Side-chain swaps in a minibinder against lactoylglutathione lyase

The target was an animal lactoylglutathione lyase, an enzyme that helps detoxify methylglyoxal. Its site consisted mostly of strands, with a loop and part of a helix, and mixed hydrophobic side chains with polar ones.

Target sequence: MAVPAEPCGLTDEAAYGACSEPDASTKDFIFQQTMLRVKDPKKSLDFYTRVLGMILLQKFDFPTMKFSLYFLGYEDKNDIPKDKAERTPWTFSRKATLELTHNWGSENDDSQSYHNGNSDPRGFGHIGIAVPDVYKACKRFEELGVKFVKKPDDGKMKGLAFVQDPDGYWIEILNPKHMTSLAHLSSVSWTVLGT

Starting binder, a helical protein of 92 residues: SPYQIIIWRLNRAAEHLMDRPQAAKSEGRKKELQRMYAAFLQEEQQAIDNSTDKSDQAARRRAEAMVKRNMRLLQQLMDGQISQEEFIRLMQ

The two are predicted to dock like this:
């Protein structure tokens, strides 16, 4: 008689053992972009620039194919090359950019929307934005009318939030220092302080 | 160079075209996308022909070869000589 196996996660040993040393040929690879399809680029550009503080690095138009691309990121606007031939390789050399793809006319099609991956069928989850102070950022987001999936004090995970962009894509709002402090207090302070 | 920009544009538009057939709801819309891509290829060819830049002739030749190849494949698709599946495979 076989006992049904419970699903379990990898041990730390198994997980690290599944990872290989990076090949030398990959030493200069970067995580260059995430692409999101957007229904209405005016709303998306407003959200990512005014609300999240990104800048538009470069816009590409394909009028004959009726679509546009918008590259956004956390860069100094004064670093953007003014010459288009220099700007394109500069844009594609930036780390962690956000590419917005707009199929022209989707903004006027009330029957069209994009799936965000957080309902069946599940897939893509969210992007994350690190901020210095989640509570201060989220208070401002509330004043600006941003839609929340999770406010910082909702649920058990305090100090972490999820908001939605105009298409409903989830964006995690986090403070790296708070996450380290919480992990340290949770794992160390219960053990160390009890001794 | 202007030719490397054209090469990037050719690849991005092809990706957009191949992604759109999965989302297209009718044969009429698929044919509309094919006509749009044909017009796009003509514009890119004209941009190559009109350019006076001589700094990157290898990229110019590669851009011209890509336009010619993609025009040929699209014509074969529109004429029914290859299937949609075969077109996608050959464009990759």
């Amino acid at each position: 008689m076989a006992v049904p196996a419970e699903p379990c996660g990898l041990t730390d040993e198994a997980a690290y053992g599944a990872c290989s040393e990076p090949d030398a040929s990959t030493k200069d690879f970067i995580f260059q972009q995430t692409m999101l399809r957007v229904k209405d680029p005016k709303k998306s550009l407003d959200f990512y620039t005014r609300v999240l503080g990104m800048i538009l690095l470069q816009k590409f138009d394909f009028p004959t194919m009726k679509f546009s691309l918008y590259f956004l990121g956390y860069e100094d606007k004064n670093d953007i090359p003014k010459d288009k031939a220099e700007r394109t390789p500069w844009t594609f050399s930036r780390k962690a950019t956000l590419e917005l793809t707009h199929n022209w006319g989707s903004e006027n099609d009330d029957s069209q929307s994009y799936h965000n991956g957080n309902s069946d069928p599940r897939g893509f989850g969210h992007i994350g934005i690190a901020v210095p102070d989640v509570y201060k950022a989220c208070k401002r987001f509330e004043e600006l009318g941003v839609k929340f999936v999770k406010k910082p004090d909702d649920g058990k995970m305090k100090g972490l939030a999820f908001v939605q962009d105009p298409d409903g894509y989830w964006i995690e709002i986090l403070n790296p220092k708070h996450m380290t402090s919480l992990a340290h207090l949770s794992s160390v302070s219960w053990t160390v302080l009890g001794t | 160079s202007p030719y490397q920009i054209i090469i990037w544009r050719l690849n991005r538009a092809a990706e957009h075209l191949m992604d759109r057939p999965q989302a297209a709801k009718s044969e009429g819309r698929k044919k509309e996308l094919q006509r749009m891509y044909a017009a796009f290829l003509q514009e890119e060819q004209q941009a190559i022909d009109n350019s006076t830049d001589k700094s990157d002739q290898a990229a110019r030749r590669r851009a011209e070869a890509m336009v010619k190849r993609n025009m040929r494949l699209l014509q074969q698709l529109m004429d029914g000589q290859i299937s949609q599946e075969e077109f996608i495979r050959l464009m990759q």

All structures and binding effects described here were computed, not measured.

On the binder's first helix, Trp8 lay against the target's Phe60, Phe62, Leu69 and Phe92, while Arg12 and Asp19 formed salt bridges with target Glu99 and Arg37, respectively. The second helix covered the target's loop at Thr64 and Met65. Each step made one or more swaps in the binder and was compared with the baseline, the best design up to that point.

Step one put aspartate in place of Arg20, which grazed target Met65 and Asn103. When this swap entered the baseline, predicted binding was greatly weakened. No reliable pose emerged; a short, negatively charged side chain may have suited this spot poorly.

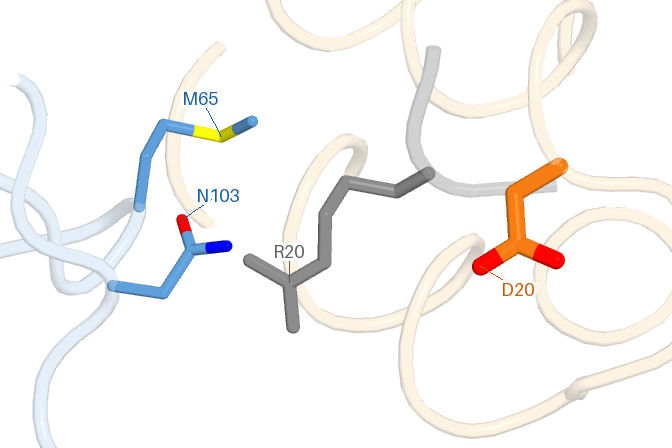
Aspartate (orange) in place of Arg20 (gray), overlaid on the earlier pose, with target Met65 and Asn103 (blue). In every panel, a dashed line is a polar contact in that particular model; the text goes by what most predictions agree on, which may be fewer bonds.

Step two put isoleucine in place of Arg9, asparagine in place of His16 and isoleucine in place of Leu74. Arg9 had touched target Phe62 and hydrogen-bonded to the Asp61 backbone, His16 had met target Phe67 and Asn103, and Leu74, on the third helix, had no steady partner. With these swaps, we saw tighter predicted binding, and the variant became the baseline. Asn16 preserved histidine's contacts, while Ile9 kept only the packing. Binder Arg12 and Phe40 also lost some packing, so the contacts did not explain the gain.

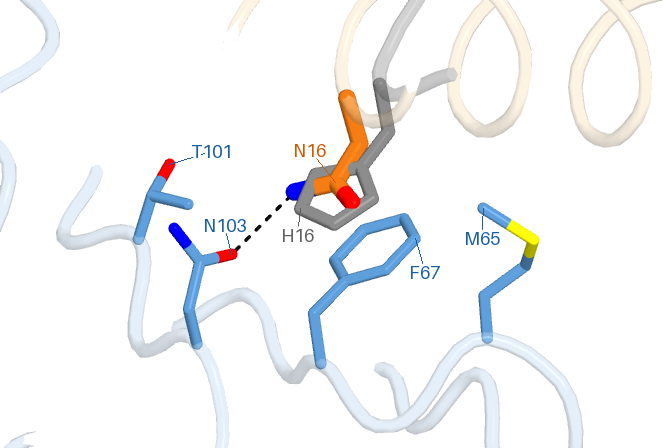
Asparagine in place of His16, with target Met65, Phe67, Thr101 and Asn103.

Step three put isoleucine in place of Ala13, glutamate in place of Asp19 and phenylalanine in place of Tyr37. Ala13 had brushed target Phe62, Met65 and Phe67, Asp19 had paired with target Arg37, and Tyr37 had rested on target Met65. The variant's computed affinity seemed far lower than the baseline's. Its placement was uncertain, and crowding at position 13 was only one possible cause.

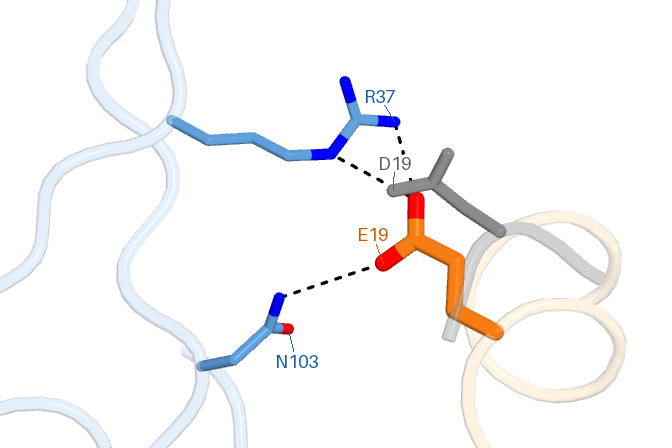
Glutamate in place of Asp19, with target Arg37 and Asn103.

Step four put isoleucine in place of Leu17, which skimmed target Met65, and tryptophan in place of Asp19, the partner of target Arg37. When both were introduced, predicted binding was essentially unchanged, and the baseline stayed. Ile17 still skimmed Met65 and binder Asn16 gained contact with it. The salt bridge disappeared, suggesting it was dispensable.

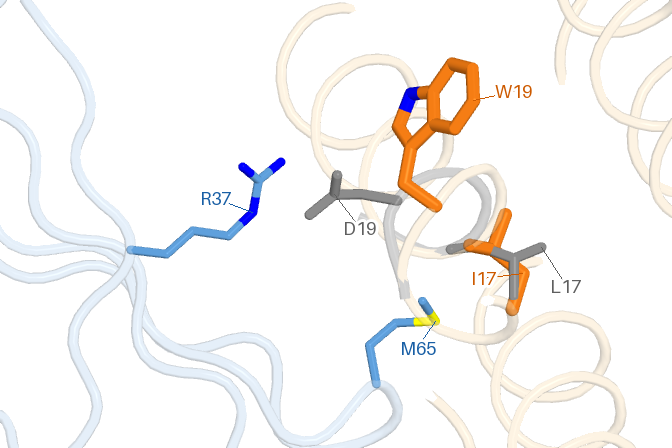
Tryptophan in place of Asp19 and isoleucine in place of Leu17, with target Arg37 and Met65.

Step five put leucine in place of Arg12, which lay across target Phe62 and Leu69 and paired with Glu99. What we saw was much looser predicted binding, with no dependable pose. Arginine offers both a hydrocarbon stem and a charged tip, and leucine probably lacked the reach and charge to replace it.

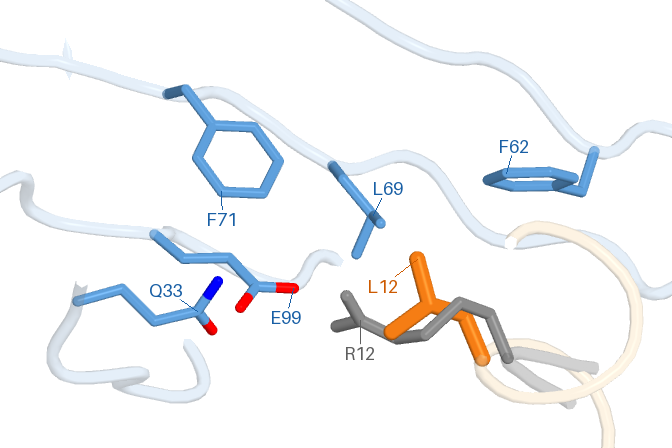
Leucine in place of Arg12, with target Phe62, Leu69 and Glu99.

Step six put tyrosine in place of Asp19, which paired with target Arg37, and valine in place of Phe40, which covered target Thr64 and Met65. Modelled affinity appeared far lower, and the complex was unresolved. Since position 19 had tolerated tryptophan, suspicion fell on valine's smaller surface.

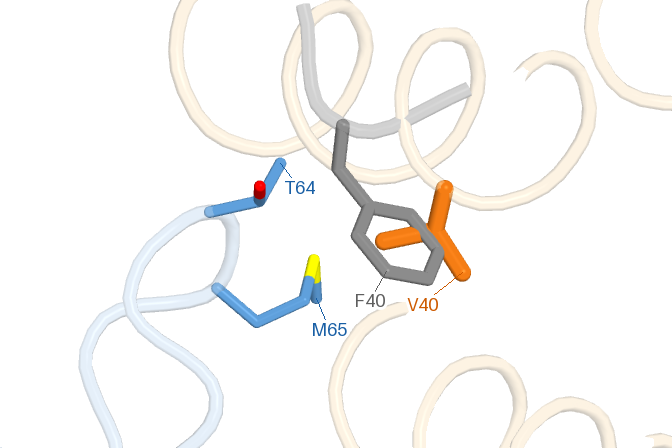
Valine in place of Phe40, with target Thr64 and Met65.

Step seven put leucine in place of both Arg20 and Phe40. In this baseline, Arg20 hydrogen-bonded to the target's Met65 backbone and touched Asn103, while Phe40 covered the target's loop. When the pair was introduced, predicted binding weakened sharply. No trustworthy pose remained, and either swap could have been responsible.

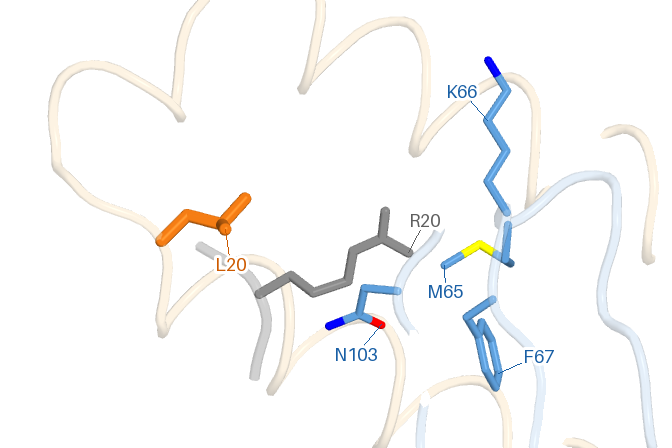
Leucine in place of Arg20, overlaid on the earlier pose, with target Met65, Lys66, Phe67 and Asn103.

Step eight put isoleucine in place of Asn16, glutamine in place of Arg20 and asparagine in place of Tyr37. Between them, the old residues had engaged target Met65, Phe67 and Asn103. Here we saw far looser computed binding, without a convincing pose. Lost hydrogen bonds or lost aromatic packing could have contributed.

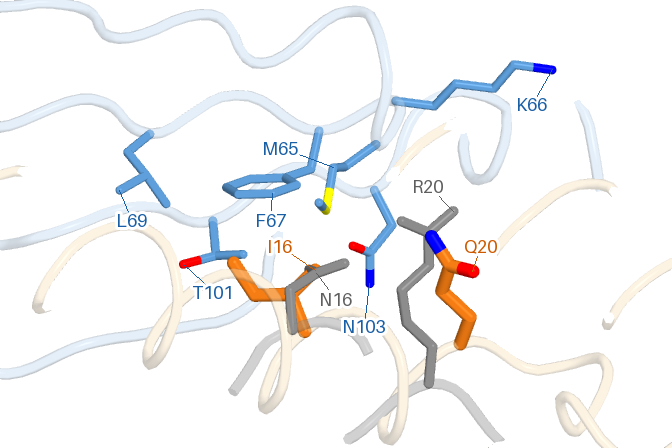
Isoleucine in place of Asn16 and glutamine in place of Arg20, with target Met65, Phe67 and Asn103.

Step nine put phenylalanine in place of Trp8, arginine in place of Met18 and glutamate in place of Ala39. Trp8 had spanned the target's hydrophobic patch, Met18 had no regular contact, and Ala39 had grazed target Thr64. Predicted affinity seemed much lower. The binder could not be placed reliably; the smaller ring was a plausible cause, though not an isolated one.

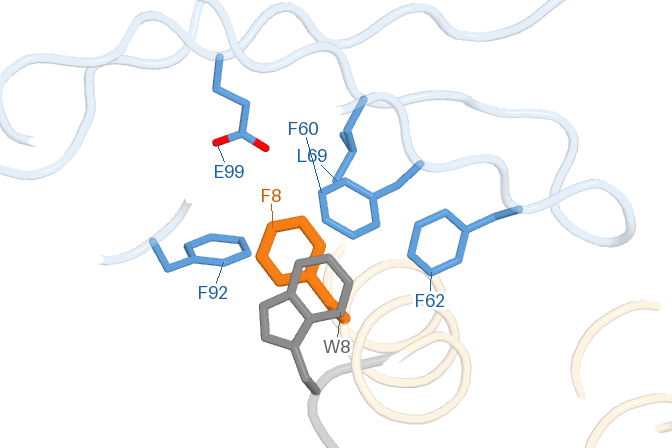
Phenylalanine in place of Trp8, overlaid on the earlier pose, with target Phe60, Phe62, Leu69 and Phe92.

Step ten put tyrosine in place of Ile5, a first-helix residue with no lasting target contact. When it entered the baseline, modelled binding was greatly weakened. There was no credible pose, and the contacts offered no explanation.

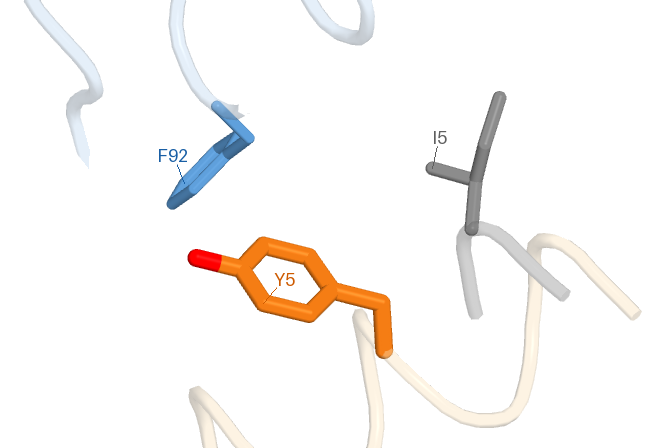
Tyrosine in place of Ile5, overlaid on the earlier pose, with target Phe92.

Step eleven put arginine in place of Ile9, alanine in place of Leu17 and glutamine in place of Glu44. Ile9 had rested on target Phe62, Leu17 had brushed target Met65, and Glu44 had no steady partner. With these we saw tighter predicted binding, and all were carried forward. Arg9 kept the packing and restored the hydrogen bond to the target's Asp61 backbone, a likely contributor. Binder Ala13 and Asn16 also gained contact with target Met65, and binder Phe40 with target Phe62.

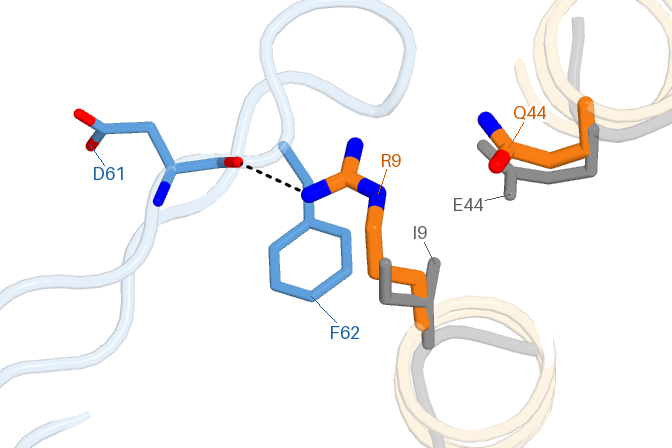
Arginine in place of Ile9 and glutamine in place of Glu44, with target Asp61 and Phe62.

Step twelve put tyrosine in place of Arg20, which now hydrogen-bonded to the target backbone at Met65 and Lys66 and touched Asn103. Computed affinity appeared about the same, so the baseline stood. Tyr20 merely grazed Met65, but binder Arg12 gained a hydrogen bond to target Thr101, perhaps offsetting the loss.

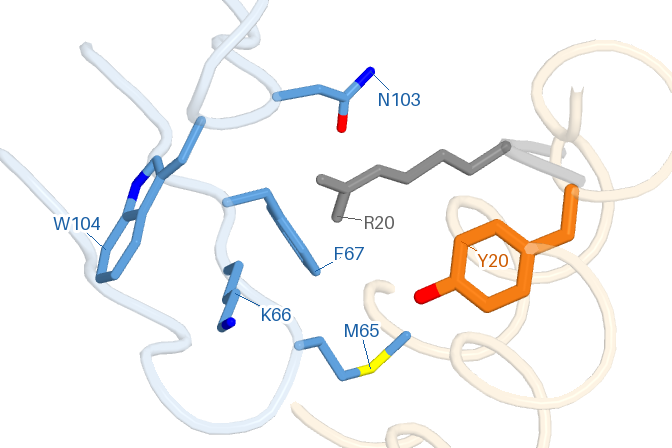
Tyrosine in place of Arg20, with target Met65, Lys66 and Asn103.

Step thirteen again put tyrosine in place of Ile5, which still lacked a steady partner. When it entered this baseline, predicted binding improved, and the swap was kept. Tyr5 lay against target Phe60, plausibly extending the aromatic packing. Only binder positions 9, 17 and 44 differed from step ten, so the tyrosine's effect apparently depended on that background.

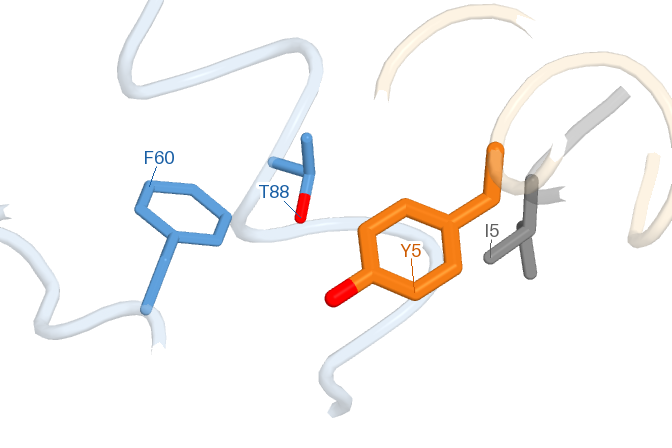
Tyrosine in place of Ile5, with target Phe60 and Thr88.

Step fourteen put phenylalanine in place of Trp8, isoleucine in place of Ala17 and alanine in place of Val67. Trp8 had covered the hydrophobic patch, Ala17 had skimmed target Met65, and Val67, on the third helix, had no regular target contact. We saw much looser modelled binding. Phe8 reached target Phe60 and Phe92 but missed Phe62 and Leu69, and Ile17 made no steady contact. The smaller ring was again a likely cause.

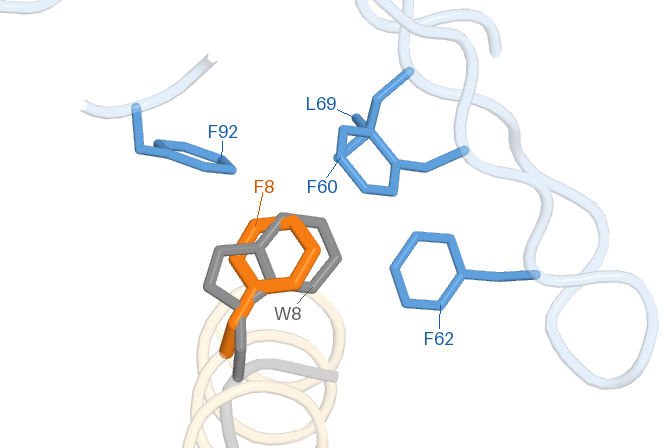
Phenylalanine in place of Trp8, with target Phe60, Phe62, Leu69 and Phe92.

Step fifteen put methionine in place of Arg9, glutamine in place of Arg20 and leucine in place of Ala59. Both arginines had hydrogen-bonded to the target backbone, while Ala59, on the third helix, had no lasting partner. Predicted affinity seemed lower than the baseline's. Met9 still touched target Phe62 and Gln20 target Asn103, but the backbone bonds were gone, which may explain the decline.

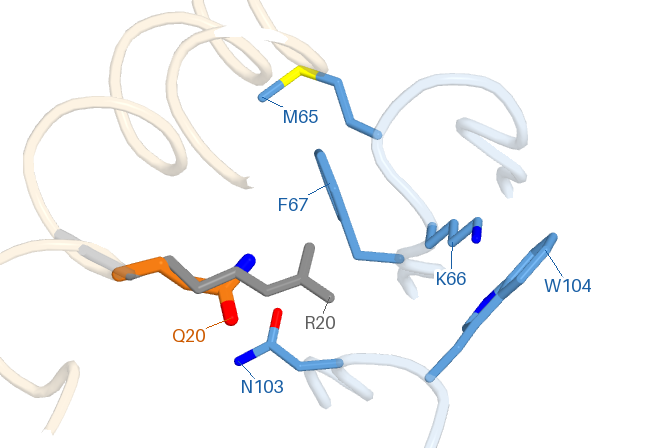
Glutamine in place of Arg20, with target Met65, Lys66 and Asn103.

Step sixteen put leucine in place of both Ala17, which brushed target Met65, and Pro21, which had no steady contact. When they were introduced, computed binding improved, giving a new baseline. Leu17 settled against Met65 as binder Ala13 and Asn16 let go of it. Binder Arg12 gained packing with target Phe67 and traded a hydrogen bond to target Gln33 for one to Thr101. The repacking may have helped, as may removing a proline from a helix.

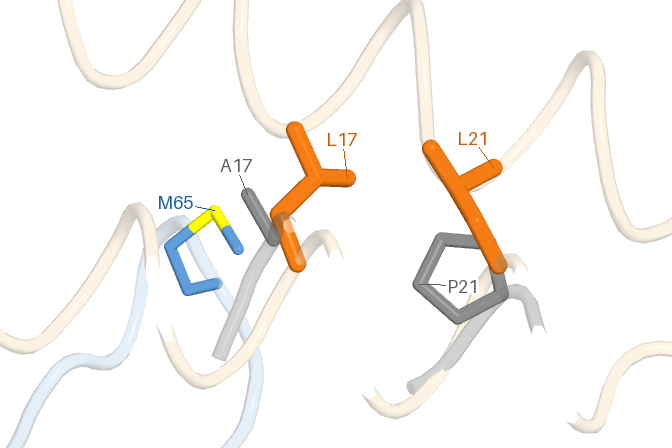
Leucine in place of both Ala17 and Pro21, with target Met65.

Step seventeen put phenylalanine in place of both Leu17 and Tyr37, which rested on target Met65, and glutamate in place of Ala39, which grazed target Thr64. We saw steady predicted binding, and the baseline was retained. Both rings met Met65 and Glu39 leaned on Thr64, suggesting that the methionine accepted different hydrophobic partners.

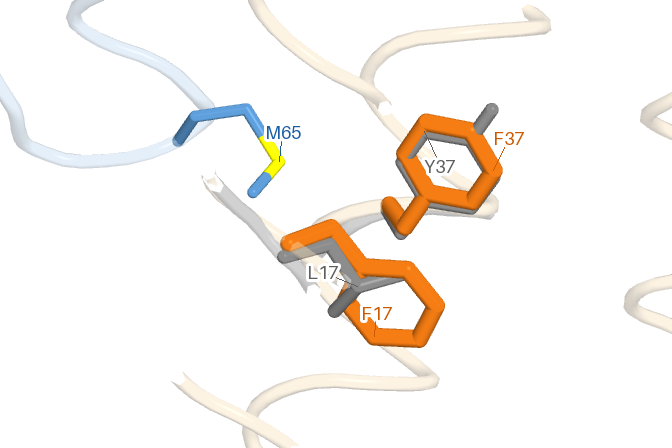
Phenylalanine in place of both Tyr37 and Leu17, with target Met65.

Step eighteen put isoleucine in place of Trp8, on the hydrophobic patch, and valine in place of Asn16, which touched target Phe67 and hydrogen-bonded to Asn103. Modelled affinity appeared far lower. Ile8 met target Phe60, Thr88 and Phe92 but lost Phe62 and Leu69, Val16 kept only the packing, and binder Arg12 lost target Phe62, Phe67 and Thr101. Either swap could have loosened this network.

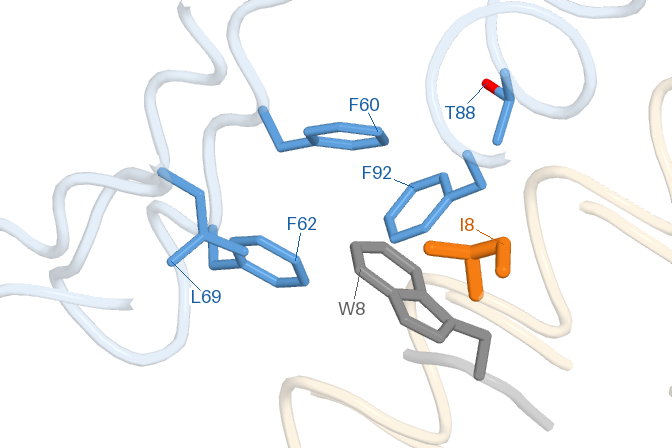
Isoleucine in place of Trp8, with target Phe60, Phe62, Leu69, Thr88 and Phe92.

The best design in the series came from step sixteen and was predicted to bind far better than the start. It differed by carrying Tyr5, Asn16, Leu21, Gln44 and Ile74, with Arg9 and Leu17 back as they began.

Final sequence: SPYQYIIWRLNRAAENLMDRLQAAKSEGRKKELQRMYAAFLQEQQQAIDNSTDKSDQAARRRAEAMVKRNMRLIQQLMDGQISQEEFIRLMQ

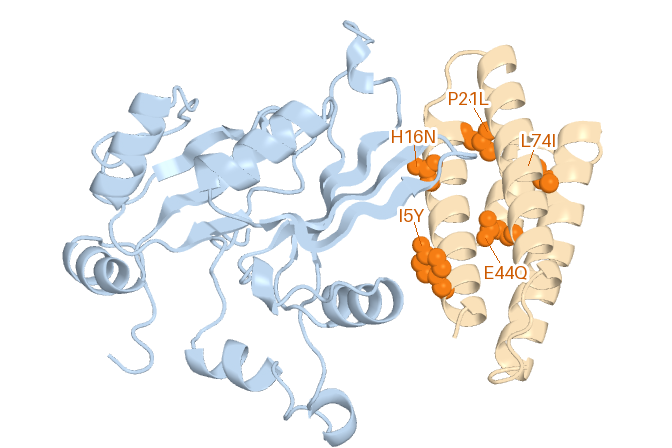
The final complex, with the target pale blue, the binder pale orange and side chains differing from the start as orange spheres.

The predictions favored a first helix that combined broad packing with polar reach. That meant tryptophan at binder position 8 across target Phe60, Phe62, Leu69 and Phe92, arginine at 12 for target Glu99, and arginine at 9 for the target's Asp61 backbone. They also favored a hydrogen-bonding residue such as asparagine at 16 for target Asn103 and, in a suitable background, tyrosine at 5 against target Phe60. Around the target's Met65 loop, they favored phenylalanine at binder position 40 and sizeable hydrophobic or aromatic residues at 17 and 37. Binder Met36 and Glu43 also met this loop but were never varied.

Binder positions 19 and 20 each tolerated an aromatic residue. The clearest things to avoid, by these predictions, were leucine at 12 and aspartate at 20, each tested alone. Smaller side chains at 8 or 40 and branched hydrophobic ones at 16 were also disfavored, although that evidence came only from combined swaps.